Biochemist: The target is an unannotated protein from an Actinomycetes bacterium, possibly a single domain of it: MQIPSVVPQATLVSRFPTSDMDLAFVVPEEVSAESVRATILQATPTDQQSGWVAAQVELFDVFRSEQLGLGLKSLAFSLRFQAFDRTLTDEEVTEVRLKIIDAVEQQHRGHLRS

The starting design is a 67-residue minibinder: DDPFSPEELERLRQYVKENPERHIRSVGRRLAFRLRNFPEFAEVFNSLSPEDKEVVLEVIRRALAAQ

Co-folded model of the target and the binder:
Amino acid sequence: MQIPSVVPQATLVSRFPTSDMDLAFVVPEEVSAESVRATILQATPTDQQSGWVAAQVELFDVFRSEQLGLGLKSLAFSLRFQAFDRTLTDEEVTEVRLKIIDAVEQQHRGHLRS
Amino acid sequence: DDPFSPEELERLRQYVKENPERHIRSVGRRLAFRLRNFPEFAEVFNSLSPEDKEVVLEVIRRALAAQ
């Protein structure tokens, strides 16, 4: 059955399990959490043939301490990935993780904490 | 700044008592993540009374059980 109106990609639901991870980045105070979240979303591969669904990315912690350093903060994100047509493999998830880390480090002078 | 101020601990006790599944999962995840990744946070946790430690641990346990 063809659906005449396009359902926005963000509303599509996969029947396959999510692959979940937490990432924390230490960034300068002036870097907004939303800008990092946007970078993470943009680094998620979009591949029509693979059927990737856009990642769900949620900030769950902002942490500051003297030990982190003056003018720095830790932003912790919960990431959930899934495809429409399969369970993502460990290799696929690892590749996306590395792309995300590289993008945040390059765009925001961020450093992965965990 | 004291991450386990009396106000924060009372908030955690209310979460345990009321059992708000979504909030306990969120708060417990944050606490567990901080304990694992920030030694200065773990030091403050380790200095808590046994009673206060148990409140923190119960929130974490419930968050892990909700997975």

How does it sit?

Structural biologist: All structures and binding effects here are computed, not measured. The binder's second helix lies across the target's strands. Binder Arg29 and Arg34 form salt bridges with target Asp22 and Asp61 respectively, and binder Arg30 also leans on Asp61. Binder Phe33 covers target Ala24, Phe60 and Ala76. Further along, binder Phe38, Glu40 and Phe41 gather around target Phe63.

Biochemist: Evaluate F33Y with P39I: better binder, worse binder, or equivalent?

Structural biologist: A far worse binder, by prediction, with no reliable placement on the target. Tyrosine adds a hydroxyl where binder Phe33 meets a nonpolar patch, which may offer it no partner. Binder Pro39 only grazes target Arg113, but could help shape the start of the third helix. Either change may be responsible.

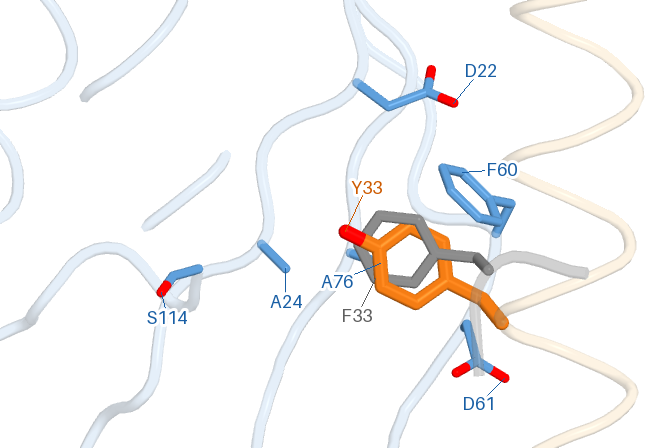
F33Y near target Ala24, Phe60 and Ala76, with the old side chain gray, the new one orange and target residues blue. Dashes in these pictures mark polar contacts in a single prediction; a bond that most other predictions lack is treated as absent in the text.

Biochemist: Would you expect F33W with E40K to destabilise the complex?

Structural biologist: Yes, it is likely much destabilised, and no dependable pose emerges. Tryptophan may be too bulky for the site of binder Phe33. Binder Glu40 rests against target Phe63, Ser65 and Gln67 and hydrogen-bonds to Ser65; lysine reverses its charge, and its side chain cannot accept that bond. The starting design remains the current lead.

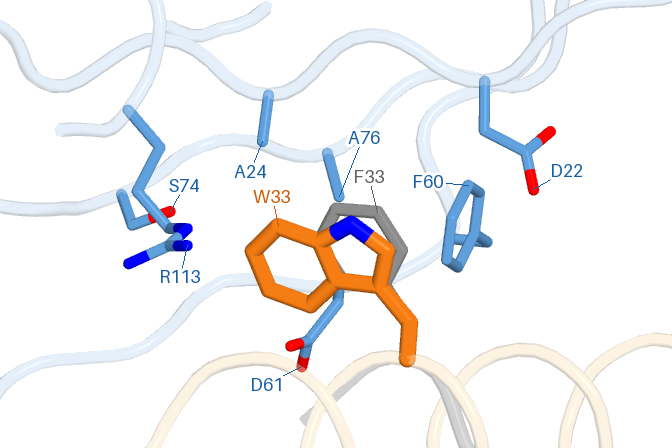
F33W beside target Ala24, Phe60 and Ala76.

Biochemist: Should H23G with R29K go into the affinity-maturation round?

Structural biologist: Yes; predicted binding improves, and this becomes the current lead. Like the arginine, binder Lys29 pairs with target Asp22, lies against Phe60 and hydrogen-bonds to Ser78. Binder Arg30 gains a salt bridge to target Asp61 and a hydrogen bond to the Phe60 backbone. Perhaps the slimmer lysine lets its neighbour settle, though binder position 23, without any lasting target contact, could contribute indirectly.

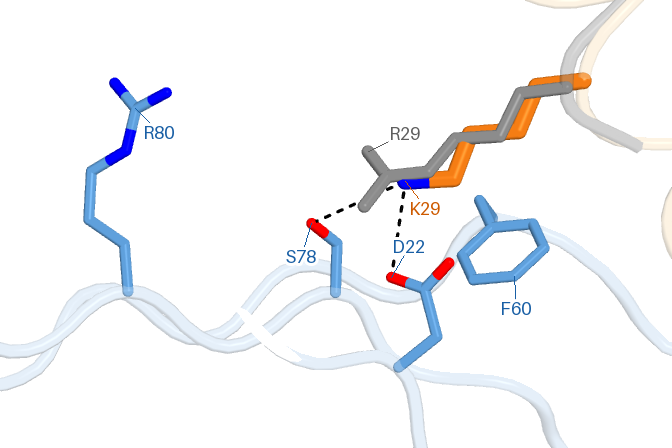
R29K with target Asp22, Phe60 and Ser78.

Biochemist: Could K29R, F38L and E40P give the binder a tighter hold?

Structural biologist: No, the predicted hold is far looser and the pose uncertain. Binder Phe38, in a loop, nestles among target Phe63, Leu68, Ser74 and Arg113, and leucine offers less surface to them. Proline removes the binder side chain that bonds to target Ser65 and may distort the third helix. Arginine at binder position 29 docks in the starting design, so I suspect the other changes more.

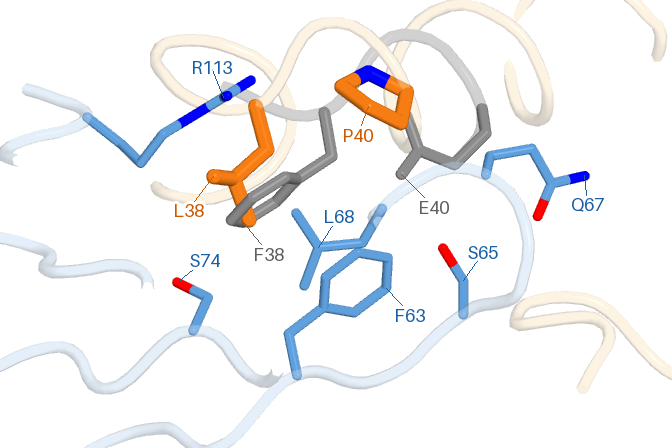
F38L and E40P around target Phe63, Ser65 and Leu68.

Biochemist: How do you rate G23L, K29R and D52E: better, worse, or equivalent?

Structural biologist: Worse in the prediction. Binder Arg29 keeps the lysine's partners, and binder Arg30 even adds packing on target Phe60. Binder positions 23 and 52 make no steady contact before or after, so the contacts don't explain the decline. It fits a preference for lysine at 29, but position 23 changes in both this design and the one that introduces lysine.

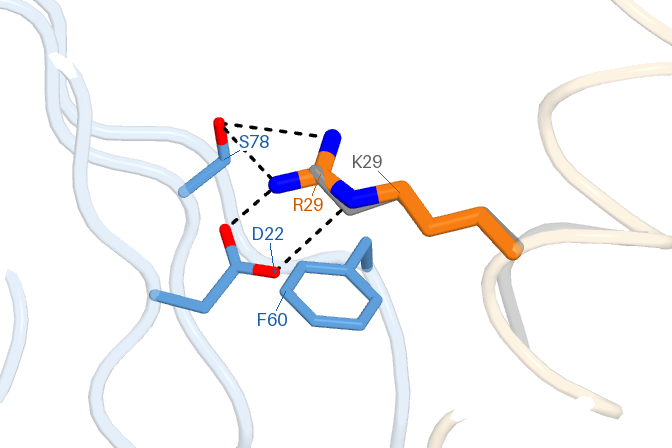
K29R beside target Asp22, Phe60 and Ser78.

Biochemist: Would K29E with F33M destabilise the complex?

Structural biologist: Yes, probably severely; the binder finds no convincing position. Glutamate replaces binder Lys29's salt bridge with a negative charge that would face target Asp22, so repulsion is plausible. Methionine also trades binder Phe33's flat ring for a flexible chain, which may cover target Phe60 less well.

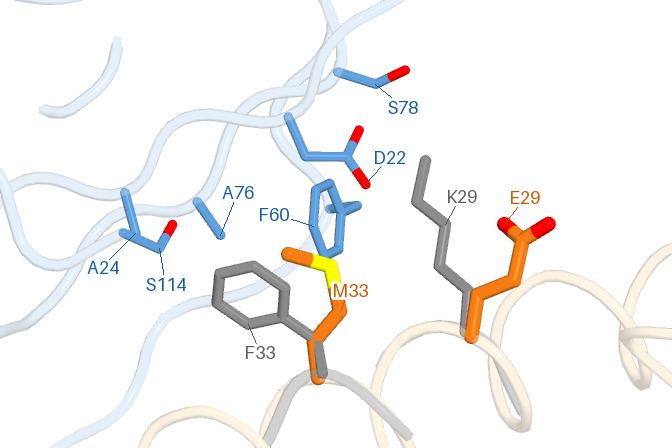
K29E and F33M laid onto the earlier design's pose, with target Asp22, Ala24 and Phe60.

Biochemist: Do R34M and E40N belong in the maturation round?

Structural biologist: No; they are predicted to undermine binding badly, leaving no trustworthy pose. Binder Arg34 pairs with target Asp61, hydrogen-bonds to the Val62 backbone and lies on Phe63. Methionine could mimic the packing but not the polar interactions. Asparagine is shorter than binder Glu40 and may fall short of target Ser65.

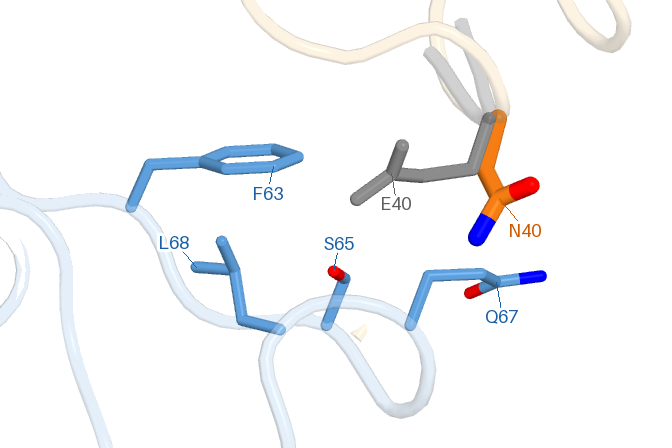
E40N laid onto the earlier design's pose, near target Phe63, Ser65 and Gln67.

Biochemist: Could P3F with N37I tighten the hold?

Structural biologist: Yes, the modelled hold is tighter, and both changes enter the current lead. Binder Asn37, ending the second helix, makes a backbone hydrogen bond to target Arg113. Isoleucine instead packs against Arg113 and Ser114, plausibly using the nonpolar stretch of the arginine. Binder Arg30 also gains packing on target Phe60. Binder position 3 has no steady contact in either design, but its contribution cannot be separated.

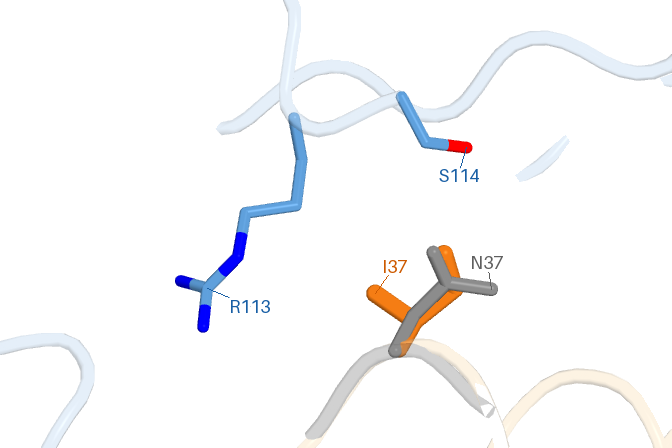
N37I with target Arg113 and Ser114.

Biochemist: Evaluate K29S with R34W: better, worse, or equivalent?

Structural biologist: Far worse, as computed, with no clear docking. The binder gives up the charges that pair with target Asp22 and, from position 34, Asp61. Serine is probably too short to reach target Phe60, and tryptophan puts a rigid bulk where arginine reaches the target backbone.

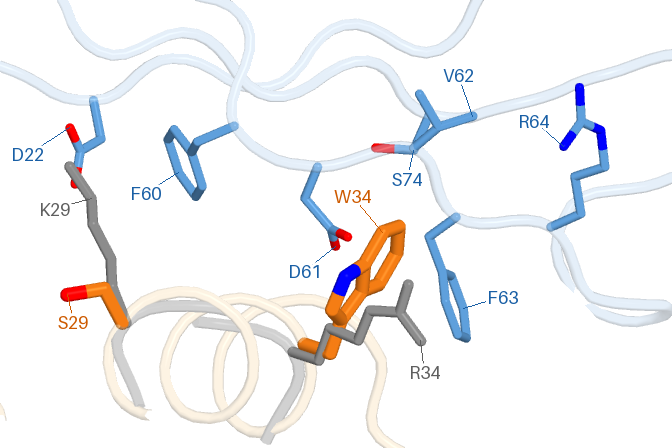
K29S and R34W laid onto the earlier design's pose, with target Asp22, Asp61 and Phe63.

Biochemist: Would you expect R34Y with E40A to destabilise the complex?

Structural biologist: Yes, a large loss of stability is predicted, and the pose is unresolved. Tyrosine might lie against target Phe63, but cannot replace binder Arg34's salt bridge to target Asp61. Alanine strips away binder Glu40's hydrogen-bonding group and most of its packing surface.

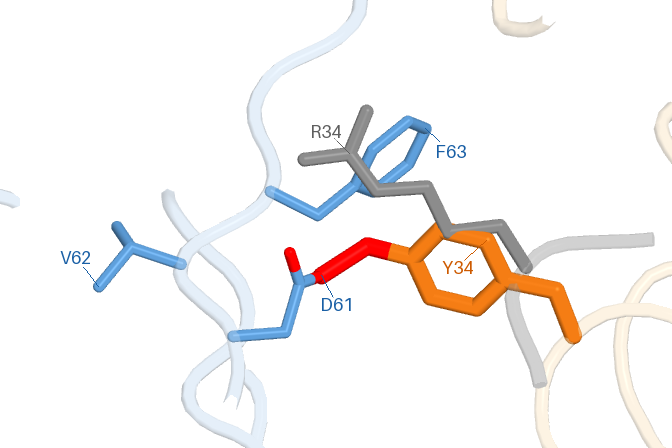
R34Y beside target Asp61, Val62 and Phe63.

Biochemist: Should K29N with R34S go forward?

Structural biologist: No; expected binding falls sharply, without a credible pose. Both replacements are polar, but short and neutral. Polarity alone seems insufficient here: target Asp22 and Asp61 appear to favor long, positive partners whose stems also lie along the target's neighbouring phenylalanines.

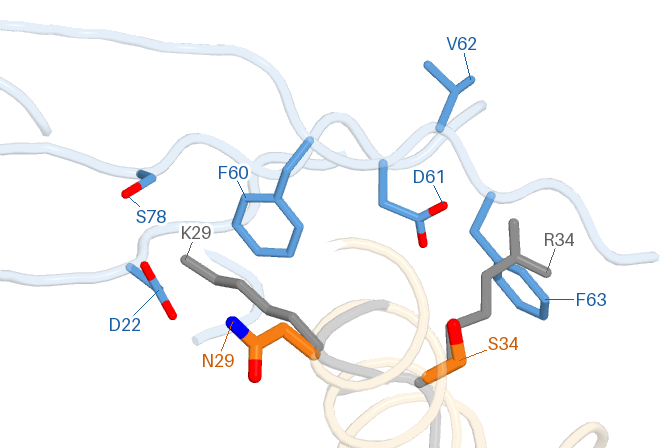
K29N and R34S laid onto the earlier design's pose, with target Asp22, Phe60 and Asp61.

Biochemist: Could F38V with F41H give a tighter hold?

Structural biologist: No, a much looser one is predicted, with no settled placement. Binder Phe38 and Phe41 both press on target Phe63. Valine is much smaller and histidine more polar, so together they probably dismantle the hydrophobic cover over that ring.

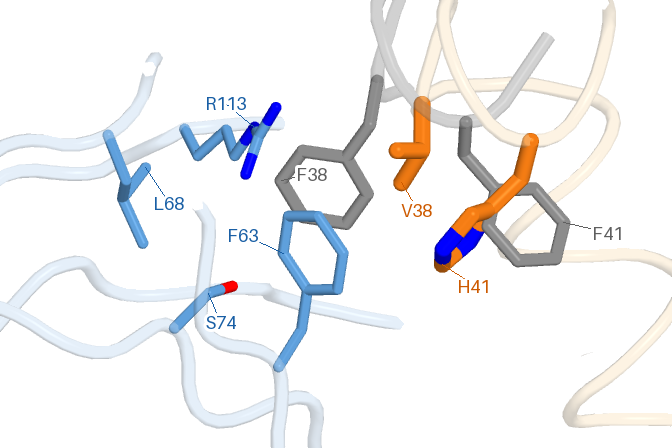
F38V and F41H around target Phe63, Leu68 and Ser74.

Biochemist: Is a design with R30F and E40R better, worse, or equivalent?

Structural biologist: Far worse by prediction, and it cannot be placed reliably. In the current lead, binder Arg30 pairs with target Asp61 and hydrogen-bonds to the Phe60 backbone; a phenyl ring can do neither. Arginine at binder position 40 puts a longer, positive donor where glutamate bonds to target Ser65.

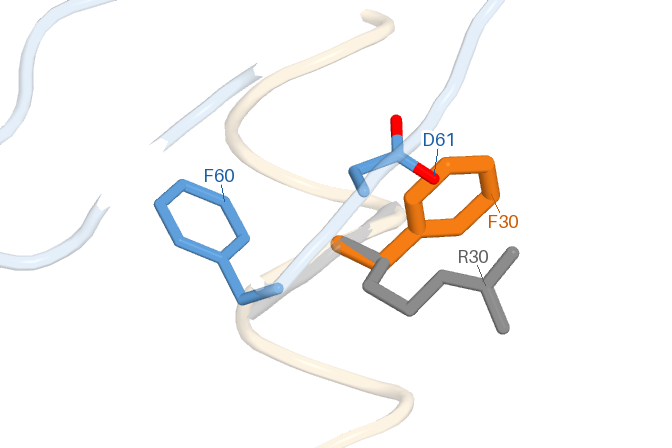
R30F laid onto the earlier design's pose, beside target Phe60 and Asp61.

Biochemist: Would R36Y, F38M and E40K destabilise the complex?

Structural biologist: Yes, likely by a wide margin, and no firm pose remains. Binder Arg36 only brushes target Ser114, so the other changes are likelier causes. Methionine removes binder Phe38's ring from beside target Phe63, while lysine again displaces the carboxylate facing target Ser65.

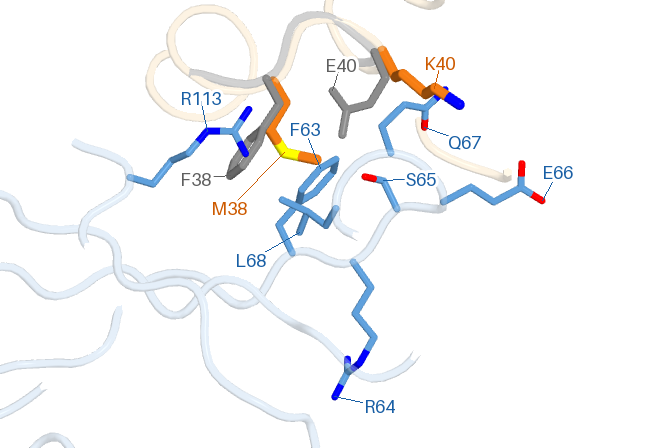
F38M and E40K laid onto the earlier design's pose, with target Phe63, Ser65 and Gln67.

Biochemist: Should R22K with I37M go into the maturation round?

Structural biologist: Yes; they boost computed binding and give us a new current lead. Binder Met37 keeps the packing on target Arg113 and Ser114 and recovers the backbone hydrogen bond to Arg113. Binder position 22 stays without steady contact. Binder Asp1 now meets target Ser65 and bonds to the Glu66 backbone, despite the nearby like charge, while binder Arg30 loses its packing on target Phe60. Neither change can take sole credit.

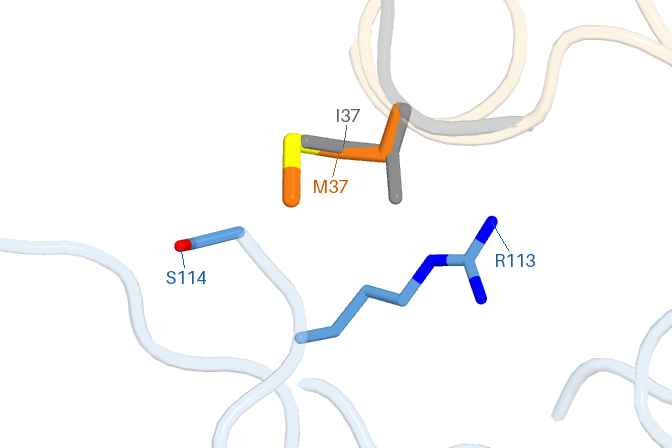
I37M with target Arg113 and Ser114.

Biochemist: Could V16L, S26D and M37I strengthen the hold?

Structural biologist: Yes, a tighter hold is predicted, and this becomes the current lead. Binder Ile37 still packs against target Arg113 and Ser114 but loses the backbone hydrogen bond, and binder positions 16 and 26 have no lasting contact either way. The contacts don't explain the gain. Since swaps in both directions at 37 accompany improvements, the other changes probably matter, perhaps through the binder's own fold.

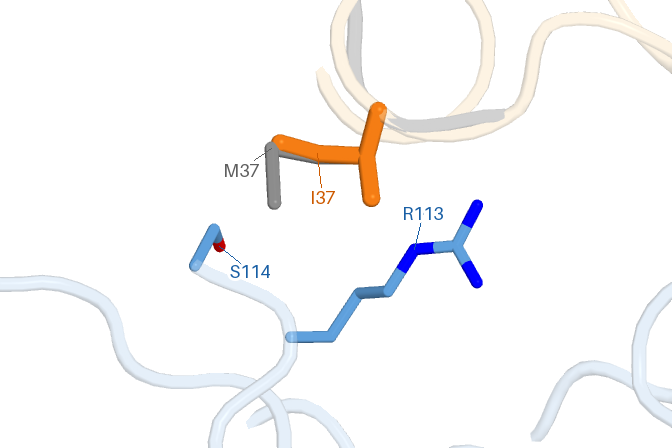
M37I beside target Arg113 and Ser114.

Biochemist: Evaluate D1N with F33I: better, worse, or equivalent?

Structural biologist: A far worse binder, in the model. Binder Phe33 spans target Asp22, Ala24, Phe60 and Ala76, whereas isoleucine reaches only Phe60, suggesting that the ring's breadth matters. Binder Lys29 loses its hydrogen bond to target Ser78. Binder Asn1 also lets go of target Ser65 and Glu66 and merely skims Gln67, so both sites may contribute.

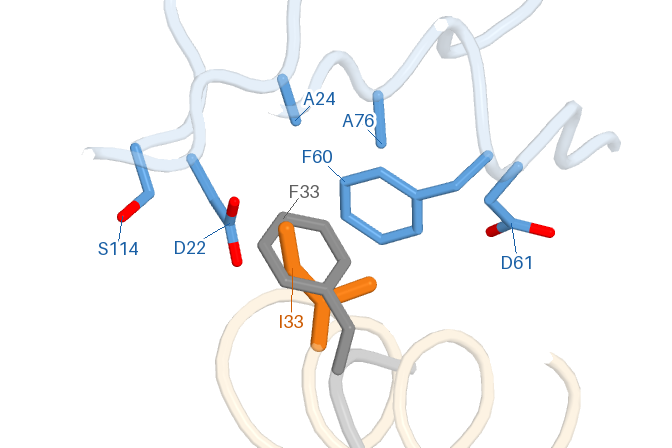
F33I among target Asp22, Ala24, Phe60 and Ala76.

Biochemist: Would you expect F3Y, K17R and S47E to destabilise the complex?

Structural biologist: Yes, it is likely destabilised. In the current lead, binder Phe3 rests on target Phe63; tyrosine keeps that contact and adds a hydrogen bond to the target's Arg64 backbone. Binder positions 17 and 47 make no steady contact in either form. The contacts leave the loss unexplained, and an added hydrogen bond evidently guarantees no improvement.

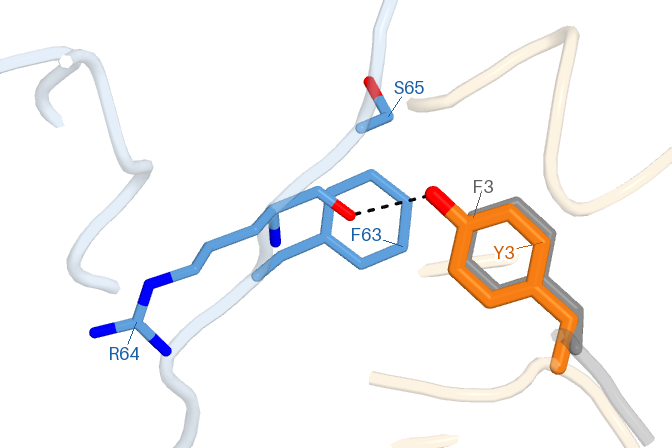
F3Y near target Phe63, Arg64 and Ser65.

Biochemist: Should F38L with E40R go forward?

Structural biologist: No; predicted binding drops steeply, and the pose becomes indeterminate. Leucine probably fills less of binder Phe38's space among target Phe63, Ser74 and Arg113, and arginine cannot copy binder Glu40's acceptor role at target Ser65. Each change appears in another poor design, but never alone.

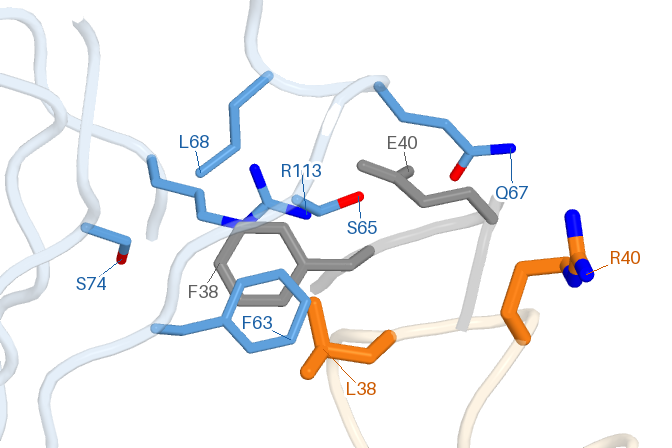
F38L and E40R around target Phe63, Ser65 and Arg113.

Biochemist: Which design is best overall?

Structural biologist: The one carrying P3F, V16L, R22K, H23G, S26D, R29K and N37I, predicted to bind far better than the start, with a confidently modelled interface: DDFFSPEELERLRQYLKENPEKGIRDVGKRLAFRLRIFPEFAEVFNSLSPEDKEVVLEVIRRALAAQ

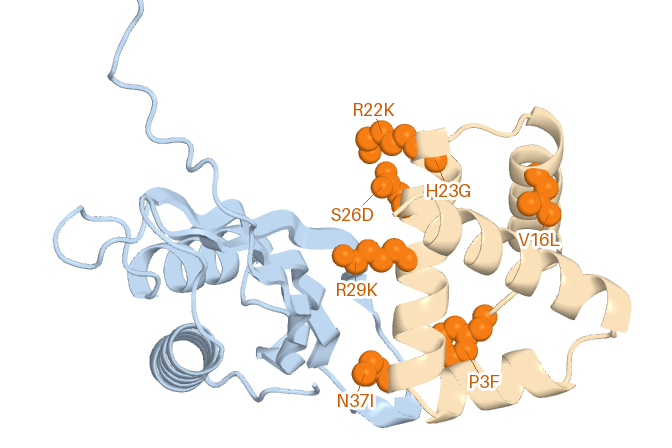
The final complex, with the target pale blue, the binder pale orange and side chains that differ from the start as orange spheres.

Biochemist: What does this target want from a binder?

Structural biologist: The predictions favor long, positive side chains facing target Asp22 and Asp61: lysine, tentatively over arginine, at binder position 29, and arginine at 30 and 34. They favor binder Phe33 over the target's Ala24, Phe60 and Ala76, binder Phe38 and Phe41 around target Phe63, and binder Glu40 bonding to target Ser65. At the edges, isoleucine or methionine at binder position 37 suits target Arg113 and Ser114, while binder Asp1 and Phe3 add contacts of less certain value.

They disfavor designs that remove or reverse the central charges, or exchange the central phenylalanines for smaller, bulkier, more flexible or more polar residues. Because the changes come in groups, that overall pattern is firmer than the verdict on any single substitution.